The target is a Rap1a/Tai family immunity protein from Pseudomonas.

Target sequence: MKAGIAAAISLVGLIQCGGAMADGNDLLADCSEAIRFQETRVSDPSASSYCNGEVSGVMNTMYLLNEFLPKDMKTCFPPEIKTKQTVRIVVKHLQDNPTILHLPASHLILGALHGAYACK

Starting antibody Fv, with heavy (HC) and light (LC) chains each numbered sequentially: VH: QVQLVQSGAEVKKPGASVKVSCKASGYTSGDYQSSWVRQAPGQGIEWMGWIHPRIDLTNYAQKVQGRVTMTTDRSTSTAYMDLRSLRSDDTAVYYCAREYLPTYKYEGEPGYMEVWGQGTTVTVSS VL: DVVMTQSPLSLPVTLGQPASISCRSSQSLLNLFGITMLNWFQQRPGQSPRRLIYKVSNRDSGVPDRFSGSGSGTDFTLKISRVEAEDVGFYYCMQKTILSETFGGGTKVEIK

Computed backbone of the complex, before any changes:
Amino acid sequence: MKAGIAAAISLVGLIQCGGAMADGNDLLADCSEAIRFQETRVSDPSASSYCNGEVSGVMNTMYLLNEFLPKDMKTCFPPEIKTKQTVRIVVKHLQDNPTILHLPASHLILGALHGAYACK
Amino acid sequence: QVQLVQSGAEVKKPGASVKVSCKASGYTSGDYQSSWVRQAPGQGIEWMGWIHPRIDLTNYAQKVQGRVTMTTDRSTSTAYMDLRSLRSDDTAVYYCAREYLPTYKYEGEPGYMEVWGQGTTVTVSS
Amino acid sequence: DVVMTQSPLSLPVTLGQPASISCRSSQSLLNLFGITMLNWFQQRPGQSPRRLIYKVSNRDSGVPDRFSGSGSGTDFTLKISRVEAEDVGFYYCMQKTILSETFGGGTKVEIK
Repeated sequence: MKAGIAAAISLVGLIQCGGAMADGNDLLADCSEAIRFQETRVSDPSASSYCNGEVSGVMNTMYLLNEFLPKDMKTCFPPEIKTKQTVRIVVKHLQDNPTILHLPASHLILGALHGAYACK
Repeated sequence: QVQLVQSGAEVKKPGASVKVSCKASGYTSGDYQSSWVRQAPGQGIEWMGWIHPRIDLTNYAQKVQGRVTMTTDRSTSTAYMDLRSLRSDDTAVYYCAREYLPTYKYEGEPGYMEVWGQGTTVTVSS
Repeated sequence: DVVMTQSPLSLPVTLGQPASISCRSSQSLLNLFGITMLNWFQQRPGQSPRRLIYKVSNRDSGVPDRFSGSGSGTDFTLKISRVEAEDVGFYYCMQKTILSETFGGGTKVEIK
């Protein structure tokens, strides 16, 4: 009897199209699972995949926008930087700054990566 | 110094396809955007699209949307532009260009380093 | 869709004299971050295009200082302070967004 759960998941997805966005608490929890996978090869696969996707999504957007941004807003990522490295940077930022965890996950990722790799 | 070397001239019939290659020499890595333009005889420059291989994204000009595919082969530092269902008004010189970010040790703006291929003449005639 | 209009279409110039090429866009090129992505290209006879100026007024590496760009909003100008023989060819303005690139129709510079 899984039909009710599948229907509830679909209805929840539709209701949440205009709902609250993930915040730093959600991001920290999900990205902590991604780090656990890196270290032990065991994790919650949904949380780990969500973390990697969101961090990569923000990073790719920052990379695309660089050319169109003023100098002080540009981020100069090292060539060949890997997603797992950026996840660790994000987690450290969140752990060091508990007072901002209520902010949207995308803003916190942006702040962490720009803070680490702002162009000189 | 980086050079872009394109494949040779092609003569095609209407309805055929053409695949133009663009290989970078002297520079085999780094982050770049690869753009394709064309220039019909006696005409100006028309943008066809770009590909950003790091993030696996493409965007095509509306006039060629549905007929063009841009790809890259990172192992050979080569970009490709495949144009299908050729028409006589596709006769043009096709150019590739790359916009390279300086290494992160430079204090410059991303995208100021730009290089162009020599062009590939594609002629479509019955 | 942004339309880029250049004038003049043909510009005969005397060696050593200044030349001025105008480019007008159908809408403001100032982006949300205060950056204007307006570039100028040179295409000498039989050659590939070459970028001269990026972001309105910044000369590319190796471009002589007789080339300068200016303008804002919808109106832009490329100036050659003293035309030399190697400056013969076509000049194009181009606007750039993250989604697309649009070139002007071109201006032919020739020695009279």

All structures and binding outcomes here are predictions from modeled complexes, not measurements.

## Design 1

HC Y104R/G108D leaves predicted binding about level with the start, which is retained. In CDR-H3, HC Tyr104 rests against target Cys76, Pro78 and Pro79, whereas arginine finds no stable partner. HC position 108 has none before or after. The tyrosine's packing therefore seems dispensable.

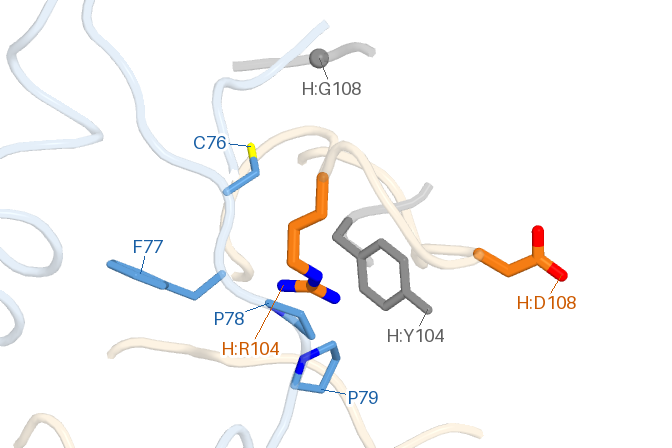
HC Y104R/G108D near target Cys76, Pro78 and Pro79, with old side chains gray, new ones orange and target residues blue. The close-ups each come from a single predicted structure, whose polar contacts are dashed; the text counts only contacts that most of the models share.

## Design 2

HC I55N/Y104M with LC F33Y is a poorer predicted binder than the start. The polar HC Asn55 keeps target Asn60 but loses Leu64, a natural partner for isoleucine. HC Met104 and LC Tyr33 both reach additional target residues, so a broader footprint need not be a better one.

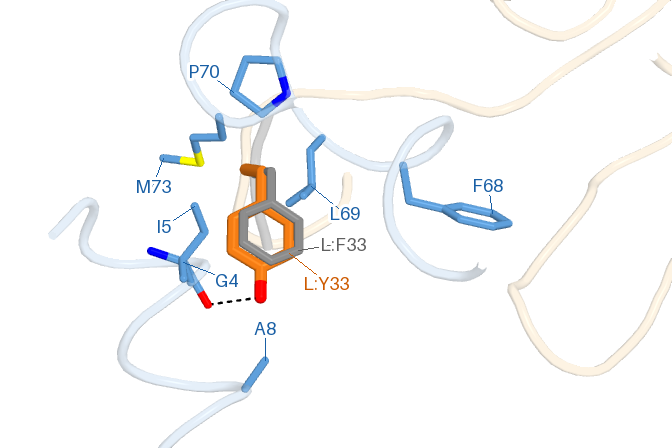
LC F33Y near target Leu69, Pro70 and Met73, with the old binder overlaid on the new pose.

## Design 3

HC Y104R with LC I35V/I98P outperforms the start in silico and becomes the best design so far. In CDR-L3, LC Pro98 keeps target Leu65 and Phe68 and adds Leu64. The smaller LC Val35 still covers target Phe68, Leu69 and Pro70. HC Tyr112 gains a hydrogen bond to target Asn66, while some LC packing on target Met73 and Glu67 disappears.

HC Arg104 again has no lasting contact. Proline's compact ring may suit the hydrophobic helix surface, but its effect is not isolated.

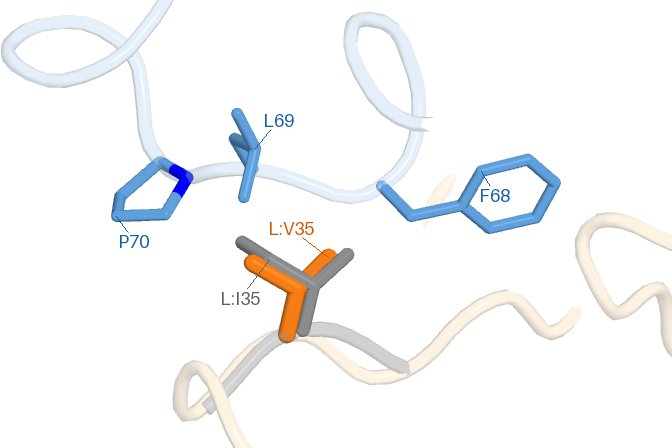
LC I35V beside target Phe68, Leu69 and Pro70.

## Design 4

Adding HC R54Q and LC F33Y to Design 3 is predicted to diminish binding sharply. In CDR-H2, HC Arg54 hydrogen-bonds to target Tyr63 and the backbone of Pro79 and Ile81. The shorter glutamine keeps only the packing against Tyr63. LC Tyr33 adds target Met73, but HC Tyr112 lets go of target Asn66. The lost hydrogen bonds are a plausible cause.

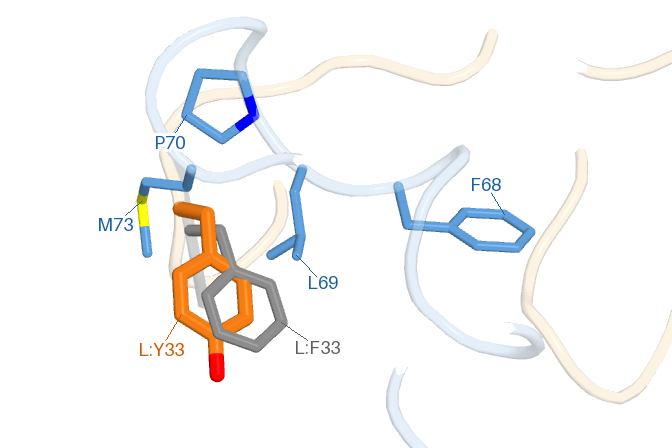
LC F33Y beside target Leu69 and Met73.

## Design 5

LC F33R/T97N is a far poorer predicted binder than Design 3. LC Arg33 extends from target Leu69 to Pro70 and Met73, placing a charge on a nonpolar patch that probably suits it badly. LC position 97 only grazes target Phe68 either way. HC Tyr112 also loses target Asn66 and Glu67.

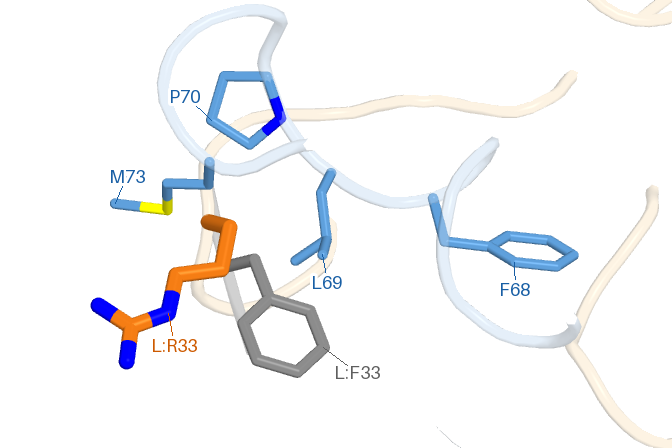
LC F33R beside target Leu69, Pro70 and Met73.

## Design 6

HC E99K with LC N31G roughly matches Design 3 in silico and is not kept. HC Lys99 turns a like-charge pairing with target Glu67 into a salt bridge, while LC Gly31 gives up a hydrogen bond to the backbone of target Phe68. Gain and loss may cancel, or both may be minor.

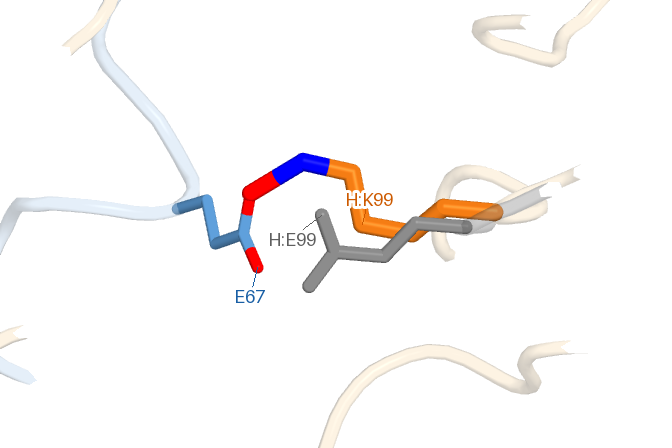
HC E99K beside target Glu67.

## Design 7

HC I55F with LC F33I/P98Y greatly underperforms Design 3 in silico. The original residues together cover target Asn60, Tyr63, Leu64, Leu65, Phe68 and Leu69. Two new aromatic rings might crowd this surface, but the modeled placement is too uncertain for contacts to explain the result.

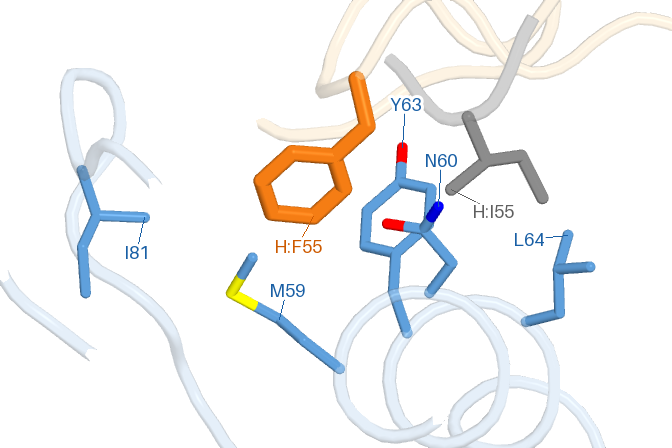
HC I55F near target Asn60, Tyr63 and Leu64.

## Design 8

HC G30R/I55R is predicted to diminish binding greatly relative to Design 3. HC Arg30 merely skims the target. HC Arg55 gains a hydrogen bond to target Asn60 but loses Leu64, as does LC Pro98, and HC Arg54 loses its bond to target Ile81. One new polar contact apparently cannot repay that disruption.

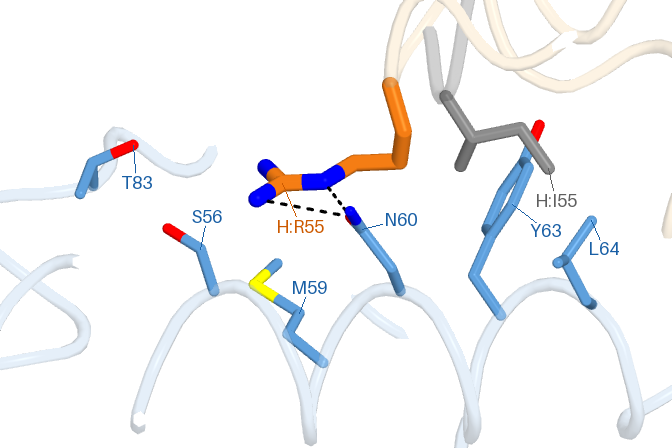
HC I55R near target Asn60, Tyr63 and Leu64.

## Design 9

HC P53A/G111S is predicted to boost binding over Design 3, making this the best design so far. Neither position steadily touches the target before or after, but HC Asp31 gains a hydrogen bond to the backbone of target Glu80. Replacing proline and glycine alters backbone flexibility, here right beside HC Arg54 and Tyr112. The benefit may thus come from loop shape, though neither mutation is tested alone.

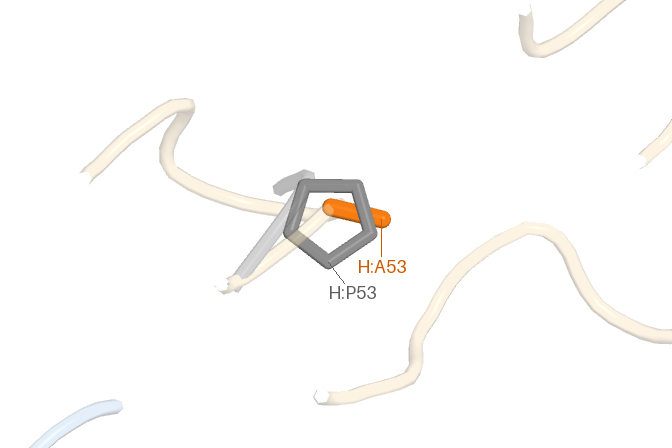
HC P53A, with no target residue near enough to draw.

## Design 10

HC Q33R/Y112E is a poorer predicted binder than Design 9. HC Arg33 gains a salt bridge to target Glu67 and a hydrogen bond to the Leu64 backbone. However, HC Glu112 loses the tyrosine's packing and its hydrogen bonds to target Asn66 and the Glu67 backbone. An acid is probably a poor substitute beside another acid.

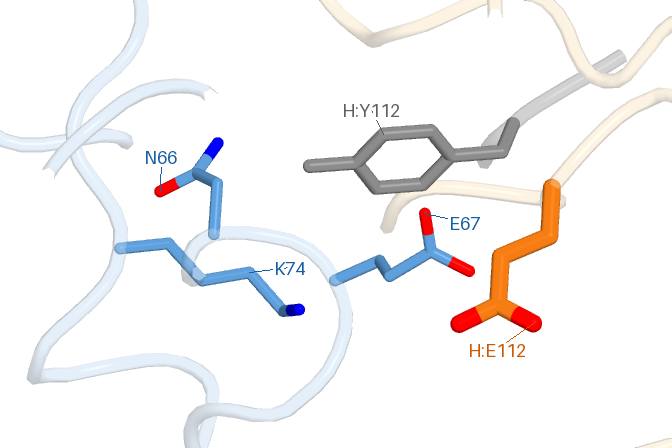
HC Y112E near target Asn66, Glu67 and Lys74.

## Design 11

HC G30T/D31N with LC F33L underperforms Design 9 in silico by a wide margin. HC Thr30 has no stable partner, and HC Asn31 trades the bond to target Glu80 for packing on Tyr63. LC Leu33 shifts from target Leu69 to Pro70. HC Arg54 and Ile55 also lose some packing, suggesting that the disturbance spreads into CDR-H2.

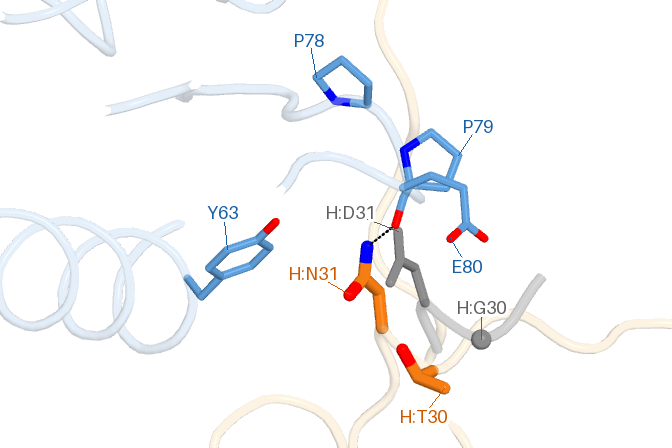
HC G30T/D31N near target Tyr63, Pro79 and Glu80.

## Design 12

Combining HC R54K with LC K96N gives a far poorer predicted binder than Design 9. HC Lys54 keeps the charge but loses the hydrogen bonds to target Tyr63 and Ile81. As in Design 4, arginine's branched tip seems hard to replace. LC Asn96 may share the blame, since it exchanges a salt bridge to target Glu67 for a hydrogen bond and leaves Phe68.

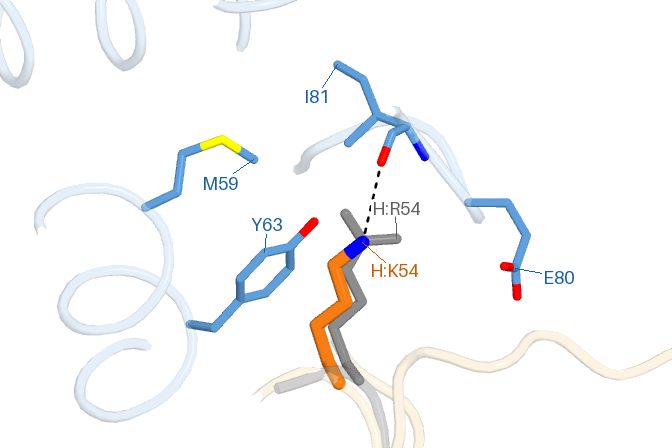
HC R54K near target Tyr63 and Ile81.

## Design 13

HC D31N/Q33R is predicted to diminish binding relative to Design 9. HC Asn31 again swaps target Glu80 for Tyr63, which HC Leu101 no longer contacts. HC Arg33 bonds to the backbone of target Leu64, seemingly too little compensation.

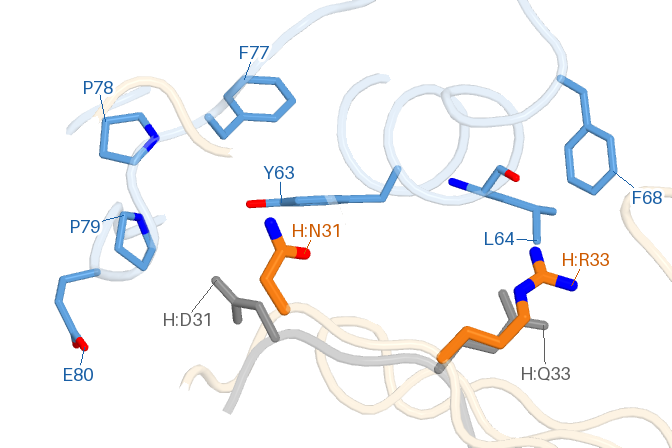
HC D31N/Q33R near target Tyr63, Leu64 and Glu80.

## Design 14

HC Q33R with LC F33L underperforms Design 9 in silico. HC Arg33 makes no lasting contact this time, while LC Leu33 leaves target Leu69 for Pro70 and Met73. Either the added charge or the missing aromatic ring could be responsible.

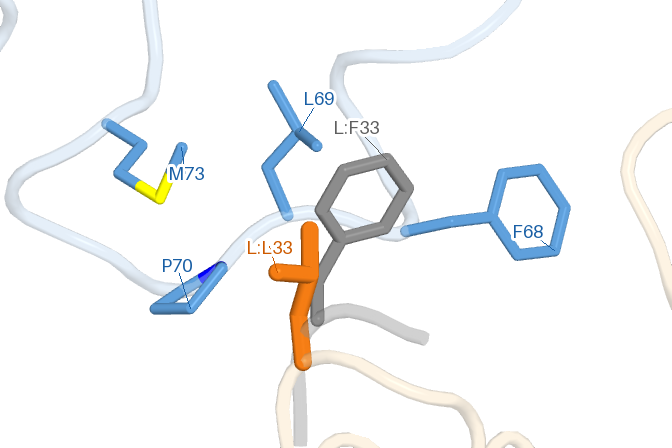
LC F33L beside target Leu69, Pro70 and Met73.

## Design 15

HC G30T/Y112E with LC F33L is a poorer predicted binder than Design 9. HC Thr30 and Glu112 both lack stable partners, so the tyrosine's bonds to target Asn66 and Glu67 go unreplaced. LC Leu33 again moves off target Leu69. Both aromatic losses plausibly contribute.

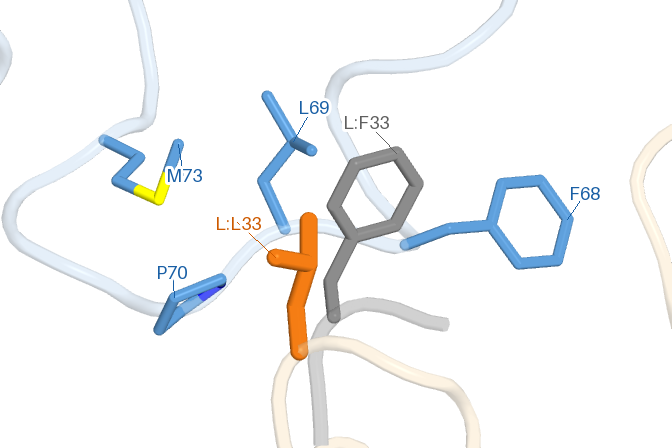
LC F33L near target Phe68, Leu69, Pro70 and Met73.

## Design 16

HC Q33R/E114L with LC F33L is predicted to diminish binding steeply relative to Design 9. HC Arg33 forms a salt bridge with target Glu67, whose backbone loses its bond to HC Tyr112, and LC Leu33 shifts as before. Only HC E114L separates this from Design 14, so it appears to add harm. Lacking steady target contact, it may act through the shape of CDR-H3.

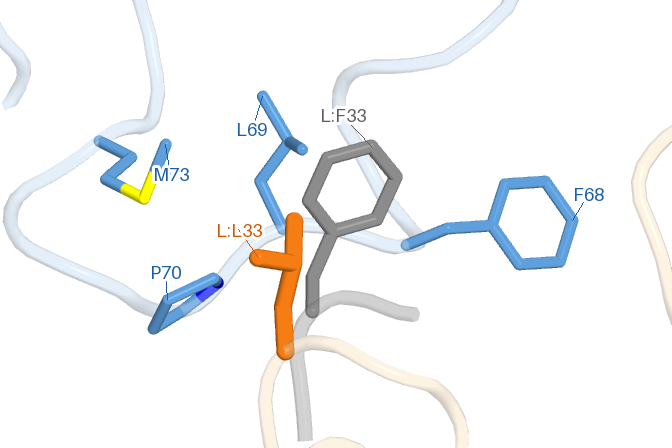
LC F33L with target Leu69, Pro70 and Met73.

## Design 17

HC L57R/L101I/Y106R strongly underperforms Design 9 in silico. HC Ile101 loses leucine's packing on target Tyr63, HC Arg57 loses a glancing contact with target Leu64, and HC Arg106 only brushes target Lys120, as tyrosine does. Contacts with target Cys76, Glu80 and Ile81 are lost too, suggesting a wider shift in fit.

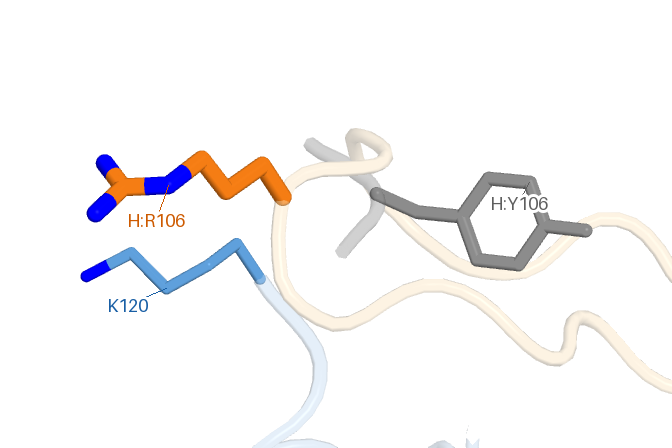
HC Y106R near target Lys120, with the old binder overlaid on the new pose.

## What the predictions favor

Design 9 is the best overall, carrying HC P53A/Y104R/G111S and LC I35V/I98P. It is a far better predicted binder than the start, although its interface is modeled with only moderate confidence.

Final sequence: VH: QVQLVQSGAEVKKPGASVKVSCKASGYTSGDYQSSWVRQAPGQGIEWMGWIHARIDLTNYAQKVQGRVTMTTDRSTSTAYMDLRSLRSDDTAVYYCAREYLPTRKYEGEPSYMEVWGQGTTVTVSS VL: DVVMTQSPLSLPVTLGQPASISCRSSQSLLNLFGVTMLNWFQQRPGQSPRRLIYKVSNRDSGVPDRFSGSGSGTDFTLKISRVEAEDVGFYYCMQKTPLSETFGGGTKVEIK

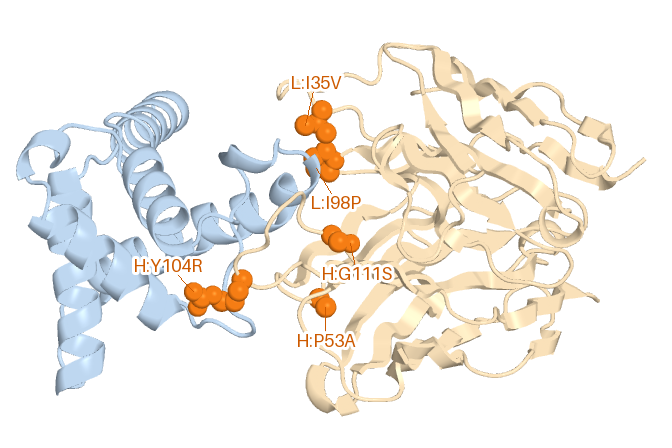
The final complex, with the target pale blue, the binder pale orange and side chains that differ from the start as orange spheres.

The predictions favor nonpolar cover for target Leu64, Leu65, Phe68, Leu69 and Pro70, supplied by compact LC Val35 and Pro98, LC Met37, and aromatic LC Phe33 and HC Trp50. Aliphatic HC Ile55 and Leu101 suit target Tyr63.

Around that core, they favor specific polar partners: HC Arg54 for target Tyr63 and the Ile81 backbone, HC Asp31 for the target Glu80 backbone, HC Tyr112 for target Asn66 and Glu67, and positively charged LC Lys96 for that same Glu67. Small residues at HC 53 and 111 may help position the loops.

Because mutations come in groups, the warnings are inferences. The predictions argue against replacing HC Asp31, Arg54, Ile55, Tyr112 or Glu114, or LC Phe33, even with a similar residue. They also disfavor arginine at HC 33 and new charges on the hydrophobic surface, even where these add contacts.